Student: The target is a YCII-related domain-containing protein: MFYVLLAHHSPETCPTSHAKTRELLLRMAPEIPGIAGKAGVSIVAGPFVNREHTVVMIVEAERPESVDRFLVESRIPQWNRVHILPSLRMEEVMDEVREAAPLF

The starting nanobody, numbered sequentially along its chain, is: QVQLVESGGGMVQPGGSLRLSCAASGFTFSTYDMSWVRRAPGKGPEWVSSISPYSDLILYADSVKGRFTISRDNAKNTLYLQMNSLKPEDTALYYCAKEDYHDGRLELDWGQGTQVTVSS

A model of the two together, with the target as the first chain:
């Protein structure tokens, strides 16, 4: 299953503003691929950053516990509030959309 | 109730060494990230170093890398900071802090601090 990860932090906590967050990110960023592999998580896209102080990743895992382990070991939640969105590709639901009876 | 008691501060000459200790009680010490924070005269708090519960992630501010070593003894509920090659700019009140993460924010519980003075 896919999981869209939205990790939001305040401007004050951002690695460009906060010395601890900077050192944490510099240490952890090279380790993210290895941490993902050990947790049973495949990184499909990202990490991406933006002006909204949100780190965006798309990952794939067989079990939601793998995504949790990946987040804990990467320490992303130490400087972000993380939203985990279990997700499907849009084509996977198109048959349901075509066959569903409208309620309205 | 969280209690953190720092000790081991004092006066030293430039190039000298000190070892700070922090006795922790009132929480499960072995499960928390711990840090040292310092406050120089007339300045705000400056993060110095952090250590994970099992000492497997250790971080230092650039200003202290290679000179300071953080460590912990979970059996004694004690945090340490070995400070070598001390400089006048290291003069500060040094606090032991318990790290608490909430909603992507780091909250700290602080001790009273121990004074380190580096001067000729």

Every structure and binding effect here is computed, not measured.

Does changing the binder's Leu57 to Val and Tyr101 to Glu undermine what the starting design, our incumbent, already does well?

Tutor: Yes, predicted binding falls sharply. Leu57, in CDR2, rests against the target's Arg27 and Arg75, while Tyr101, in CDR3, hydrogen-bonds to target Lys20 and lies against Gln78. Both replacements offer less packing surface, but the mutant has no reliable pose to show which matters.

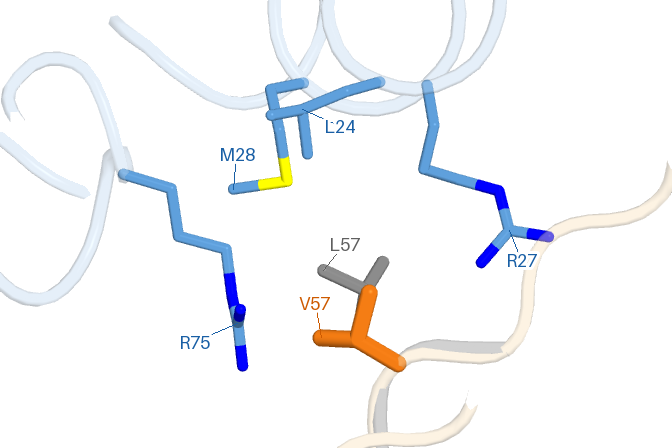
Leu57 to Val, overlaid on the incumbent's pose near target Arg27 and Arg75, with the old side chain gray, the new orange and target residues blue. Throughout, dashed lines are the polar contacts of just the one model drawn; only those that persist from model to model count as bonds in the text.

Student: How would Asp33 to His, Leu59 to Lys and Tyr101 to Arg change the interaction?

Tutor: They are predicted to weaken it greatly, leaving no trustworthy pose. Asp33, in CDR1, forms a salt bridge with target Arg75 and a hydrogen bond to Gln78, and Leu59 nestles against target Glu23, Leu24 and Arg27. Removing an acid and adding positive charges probably suits this basic surface poorly.

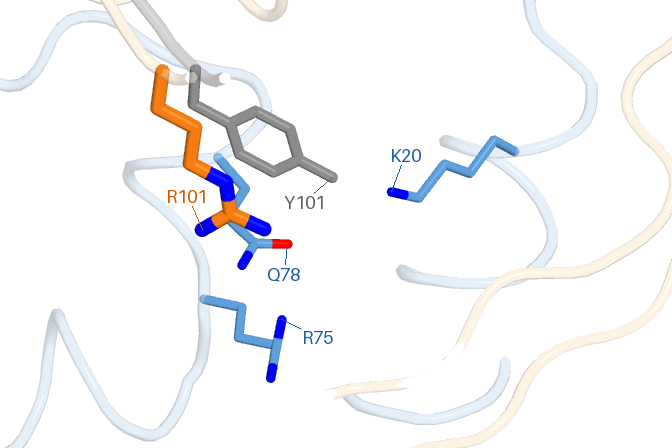
Tyr101 to Arg, overlaid on the incumbent's pose near target Lys20, Arg75 and Gln78.

Student: Would Asp33 to Ser with Leu57 to Glu be expected to raise or lower binding?

Tutor: Lower it, most likely by a lot. Serine cannot keep the salt bridge to target Arg75, and glutamate replaces the leucine lying against Arg27 and Arg75. An acid might seem suited to arginines, but no dependable pose emerges to support that.

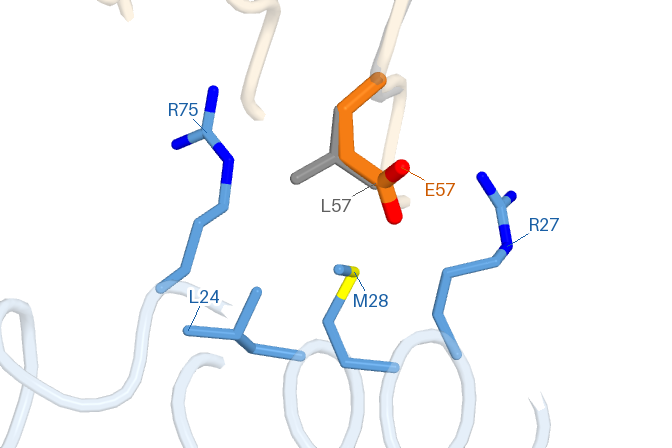
Leu57 to Glu, overlaid on the incumbent's pose near target Arg27 and Arg75.

Student: True or false: the mutant with Leu57 to Glu and Leu59 to Phe binds about as well as the incumbent?

Tutor: False; it is predicted to bind far worse, and its placement is uncertain. Both CDR2 leucines touch target Arg27, and a charge plus a bulky ring may spoil their shared fit.

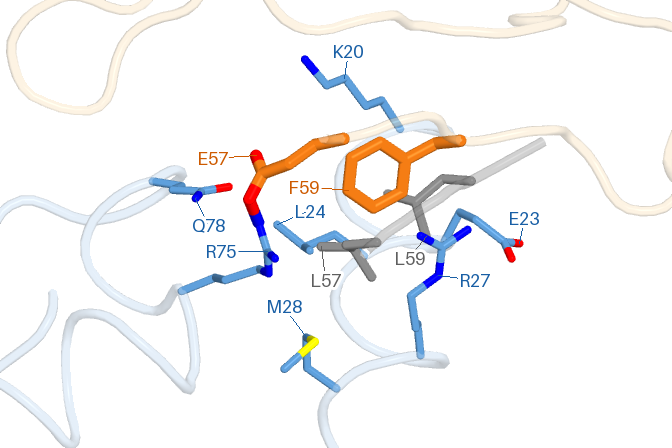
Leu59 to Phe and Leu57 to Glu, with target Glu23, Leu24, Arg27 and Arg75.

Student: Do Ser52 to Gln and Glu99 to Trp undermine the incumbent?

Tutor: Yes, severely, in the prediction. Ser52 of CDR2 only grazes target Arg75, whereas Glu99 of CDR3 forms a salt bridge with target Lys20. Tryptophan forfeits that pairing, and both replacements add bulk, though without a credible pose crowding is only a guess.

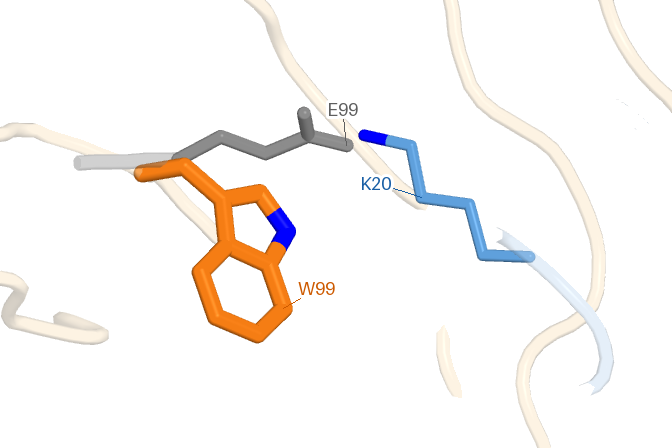
Glu99 to Trp, overlaid on the incumbent's pose beside target Lys20.

Student: What would Leu57 to Ile, Asp103 to Tyr and Gly104 to Thr do to the interaction?

Tutor: They would be expected to weaken it. Tyrosine cannot reproduce Asp103's salt bridge to target Arg81, and Gly104, which skims target Thr13, Trp79, Asn80 and Arg81, may have little room for a side chain. Isoleucine also reshapes a packing residue, and the uncertain pose cannot separate these effects.

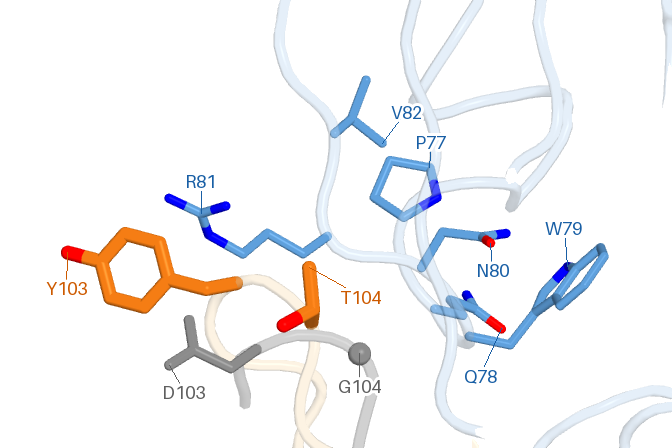
Gly104 to Thr and Asp103 to Tyr, with target Trp79, Asn80 and Arg81.

Student: Should Leu57 to Glu with Asp103 to Glu raise or lower binding?

Tutor: Lower it steeply, by prediction, with no convincing pose. Glu103 keeps the charge that pairs with target Arg81 but reaches farther. Every mutant with Glu57 so far fares badly, which suggests that leucine's packing matters, although each carries another mutation too.

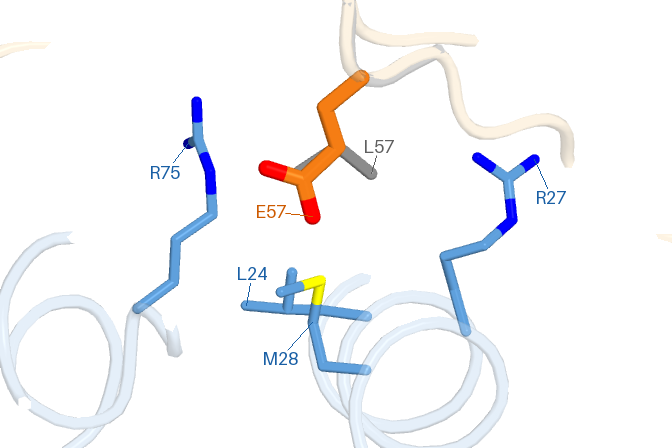
Leu57 to Glu, overlaid on the incumbent's pose among target Leu24, Arg27, Met28 and Arg75.

Student: Suppose I claim that His102 to Tyr, Leu106 to Phe and Leu108 to Asp leave binding about equal. True or false?

Tutor: False; predicted binding improves, and this becomes the incumbent. Where Leu106 only brushes target Lys20, Phe106 lies against Thr13, His18 and Lys20. Asp108 gains a salt bridge to that lysine where leucine has no lasting contact, and the binder's Glu99 now packs against it too. Position 102 has no steady contact either way, so surrounding the lysine with a ring and acids is the likely benefit.

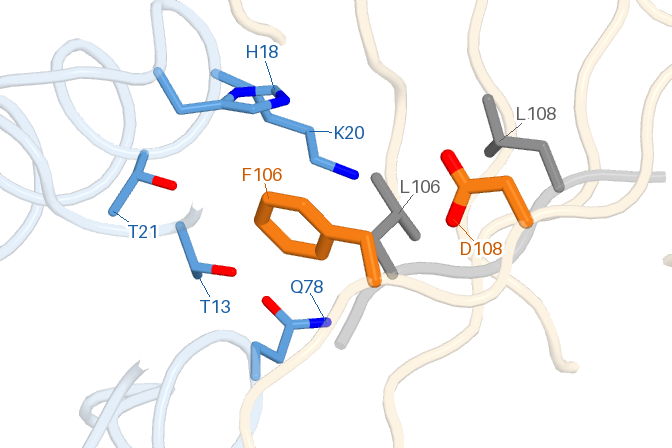
Leu106 to Phe and Leu108 to Asp, with target Thr13, His18 and Lys20.

Student: Do Ser52 to Asn and Tyr101 to Val undermine what this incumbent does well?

Tutor: Yes, computed binding drops a long way, and no clear pose remains. Valine probably cannot cover target Gln78 as Tyr101's ring does, and asparagine may fit less easily than serine near target Arg75.

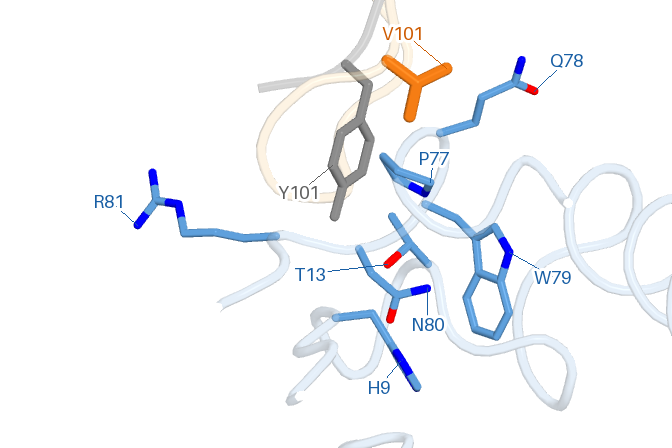
Tyr101 to Val, with target Pro77, Gln78 and Trp79.

Student: How would Asp33 to Ser, Asp103 to Gln and Phe106 to Ala affect the interaction?

Tutor: They would weaken it drastically, according to the prediction. They remove the acids paired with target Arg75 and Arg81, plus the ring against Thr13, His18 and Lys20. The mutant cannot be placed reliably, and any of these losses could contribute.

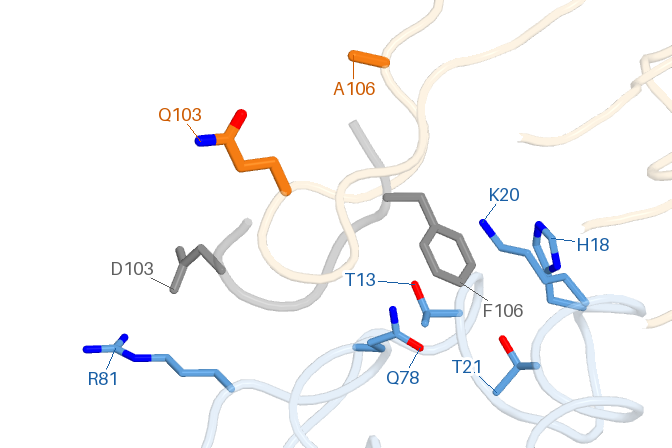
Asp103 to Gln and Phe106 to Ala, overlaid on the incumbent's pose near target Thr13, His18, Lys20 and Arg81.

Student: Would you expect Leu57 to Trp and Asp108 to Trp to raise or lower binding?

Tutor: Lower it, most likely by a wide margin. In the incumbent, Leu57 touches target Arg27, Met28 and Arg75, but tryptophan keeps only Arg75. Trp108 loses the salt bridge to target Lys20 and finds no steady partner. Here, larger side chains make less contact.

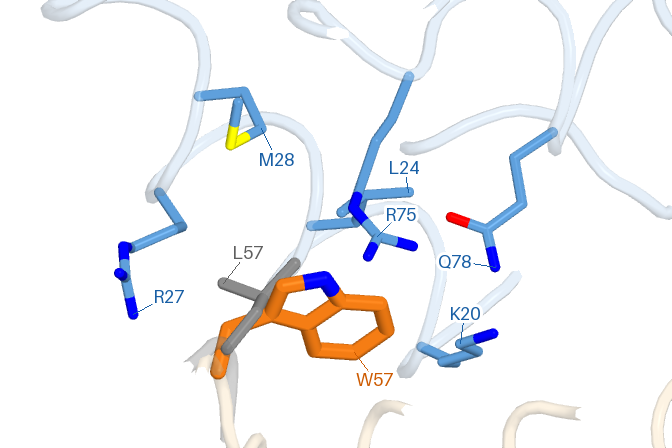
Leu57 to Trp, with target Arg27, Met28 and Arg75.

Student: True or false: reverting Phe106 to Leu and Asp108 to Leu leaves binding about the same?

Tutor: False; modelled binding is worse. Leu106 merely skims target Thr13, His18 and Lys20, and Leu108 loses the salt bridge. The binder's Tyr101 regains its hydrogen bond to Lys20, but Glu99 stops packing there. Because Tyr102 stays, this shows that Phe106 and Asp108 help as a pair, without dividing the credit.

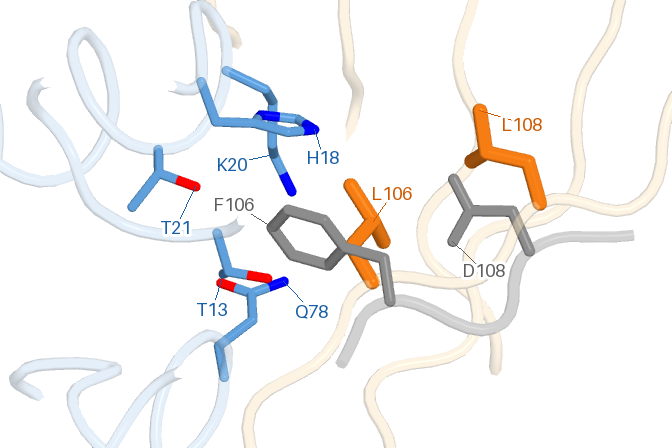
Phe106 to Leu and Asp108 to Leu, with target Thr13, His18 and Lys20.

Student: Do Tyr102 to Glu and Glu107 to Thr undermine the incumbent's strengths?

Tutor: No, they are predicted to build on them, and both are carried forward. Neither CDR3 position touches the target steadily, before or after. The binder's Phe106 gains contact with target Trp79, perhaps through a shift in the loop, but the contacts offer no direct explanation.

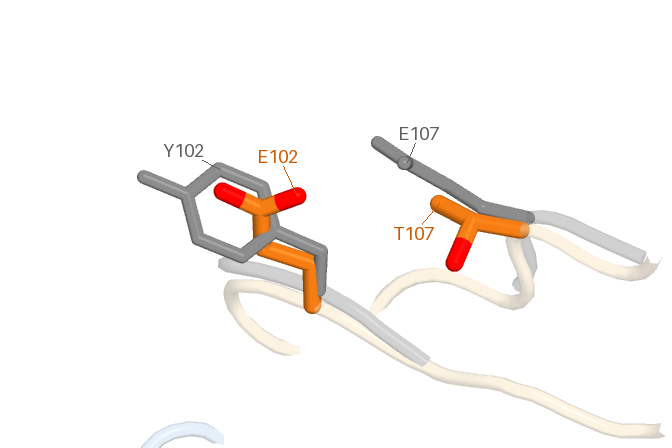
Tyr102 to Glu and Glu107 to Thr, with no target residue near enough to draw.

Student: How would Arg105 to Tyr and Asp108 to Tyr change the interaction?

Tutor: They would be expected to weaken it greatly. Tyr105 still meets target Ser10 but loses arginine's salt bridge to Glu12. Tyr108 gives up target Lys20 and only grazes His18. The binder's Asp33 picks up a bridge to Lys20, apparently not enough to compensate, and Phe106 loses target Trp79.

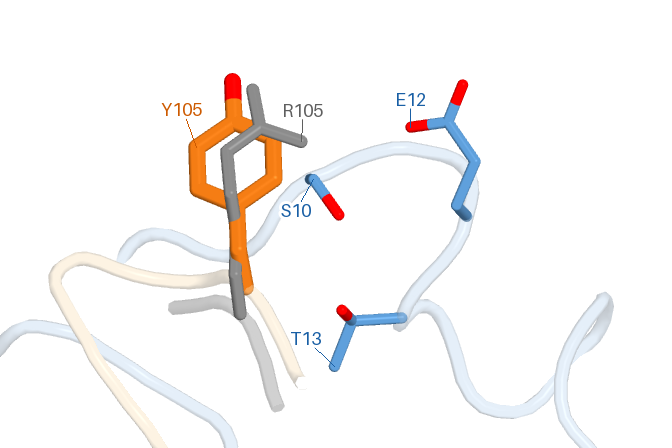
Arg105 to Tyr, with target Ser10, Glu12 and Thr13.

Student: Are Asp33 to Glu and Phe106 to Leu likely to raise or lower binding?

Tutor: Lower it substantially, the prediction says. Glu33 pairs with target Lys20 instead of holding Arg75 and Gln78, so length may matter as well as charge. Leu106 keeps only target His18 from the ring's partners. Elsewhere, the binder's Tyr101 loses target Pro77, and Arg105 loses target Ser10 and Glu12.

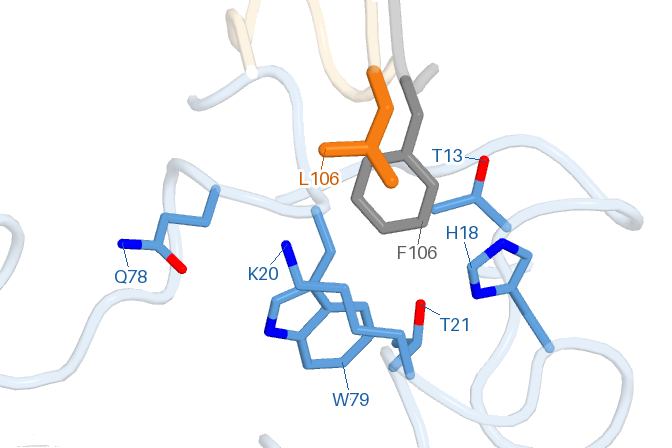
Phe106 to Leu, with target Thr13, His18, Lys20 and Trp79.

Student: The mutant with Asp33 to Tyr and Arg105 to Lys roughly matches the incumbent: true or false?

Tutor: False; predicted binding is far worse, and the binder sits differently. Tyr33 lies against target Met28, Glu73 and Arg75 and hydrogen-bonds to the Glu73 backbone, but aspartate's salt bridge is gone. Lys105, though still positive, holds neither target Ser10 nor Glu12. New contacts need not repay those they displace.

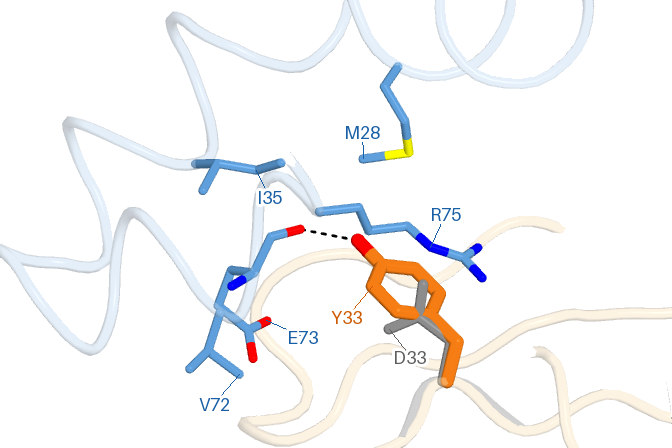
Asp33 to Tyr, with the earlier binder overlaid on the new pose near target Met28, Glu73 and Arg75.

Student: Do Arg105 to Asn and Phe106 to Tyr undermine what already works?

Tutor: No, they improve predicted binding, and this mutant becomes the incumbent. Asn105 gives up the bridge to target Glu12 but hydrogen-bonds to Ser10. Tyr106 keeps the ring's contacts with target Thr13, His18, Lys20 and Trp79 and adds a hydrogen bond to Thr21, presumably through its hydroxyl. Either mutation, or both, could supply the gain.

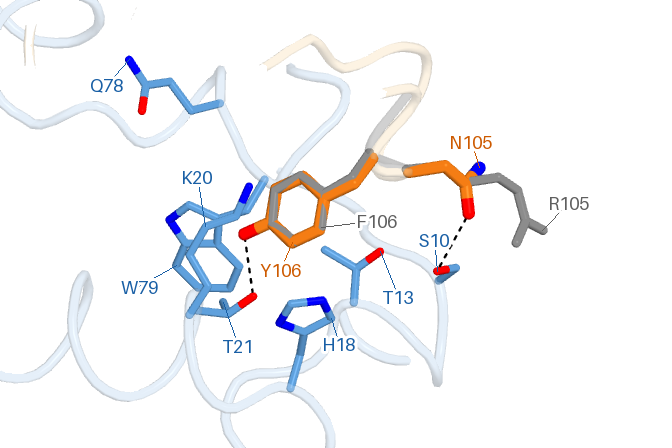
Phe106 to Tyr and Arg105 to Asn, with target Ser10, His18, Lys20 and Thr21.

Student: What would Ile58 to Thr and Tyr106 to Thr do to the interaction?

Tutor: They are predicted to weaken it badly. Position 58 keeps its hydrogen bond to target Arg27, since that uses the binder's backbone. Thr106 loses all of tyrosine's partners and just brushes target Gln78, making it the likelier cause. The binder's Tyr101 also loses target Pro77, and Gly104 its hydrogen bonds to target Ser10.

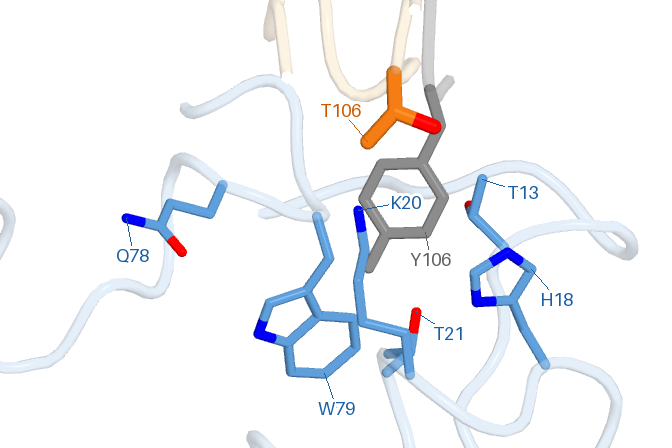
Tyr106 to Thr, with target Thr13, His18, Lys20, Thr21 and Gln78.

Student: Would Asp33 to Asn and Tyr106 to Phe be expected to raise or lower binding?

Tutor: Lower it, most likely by a great deal, with no dependable pose. Asparagine lacks the charge that pairs with target Arg75, and phenylalanine lacks the hydroxyl for target Thr21. Since Phe106 serves earlier incumbents well, suspicion falls on Asn33, though it is never tested alone.

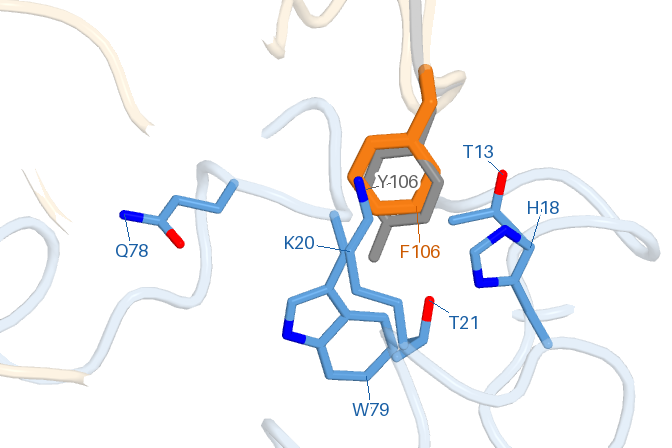
Tyr106 to Phe, with target His18, Lys20, Thr21 and Trp79.

Student: Which design comes out best overall?

Tutor: The one that differs from the start by His102 to Glu, Arg105 to Asn, Leu106 to Tyr, Glu107 to Thr and Leu108 to Asp, all in CDR3. It is predicted to bind far better than the start, with a confidently modelled interface. Its sequence is: QVQLVESGGGMVQPGGSLRLSCAASGFTFSTYDMSWVRRAPGKGPEWVSSISPYSDLILYADSVKGRFTISRDNAKNTLYLQMNSLKPEDTALYYCAKEDYEDGNYTDDWGQGTQVTVSS

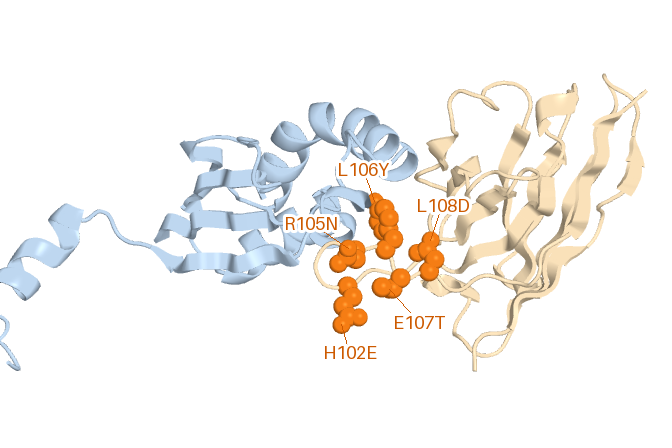
The final complex, with the target pale blue, the binder pale orange and side chains that differ from the start as orange spheres.

Student: So what does this target want from a binder?

Tutor: The predictions favor acids facing its basic residues: binder Asp33 for target Arg75, Asp103 for Arg81, and Glu99 and Asp108 for Lys20. They favor a ring at binder position 106, where tyrosine also reaches target Thr21, and they keep Tyr101 against target Pro77 and Gln78. The binder's Gly104 and Asn105 supply hydrogen bonds to target Ser10.

In CDR2, they favor leucines at 57 and 59 around target Arg27, which also bonds to the backbone of 58. The framework contributes too, though no mutant tests it: Trp47 lies against target Ala19, Lys20 and Glu23, while Asp62 and Lys65 pair with target Arg22 and Glu23, respectively.

Because the mutations come in groups, single-position lessons remain inferences. Still, the predictions argue against replacing Asp33 even with a close relative, removing the acids around target Lys20, trading the rings at 101 and 106 for smaller side chains, or putting charge or bulk in place of the CDR2 leucines.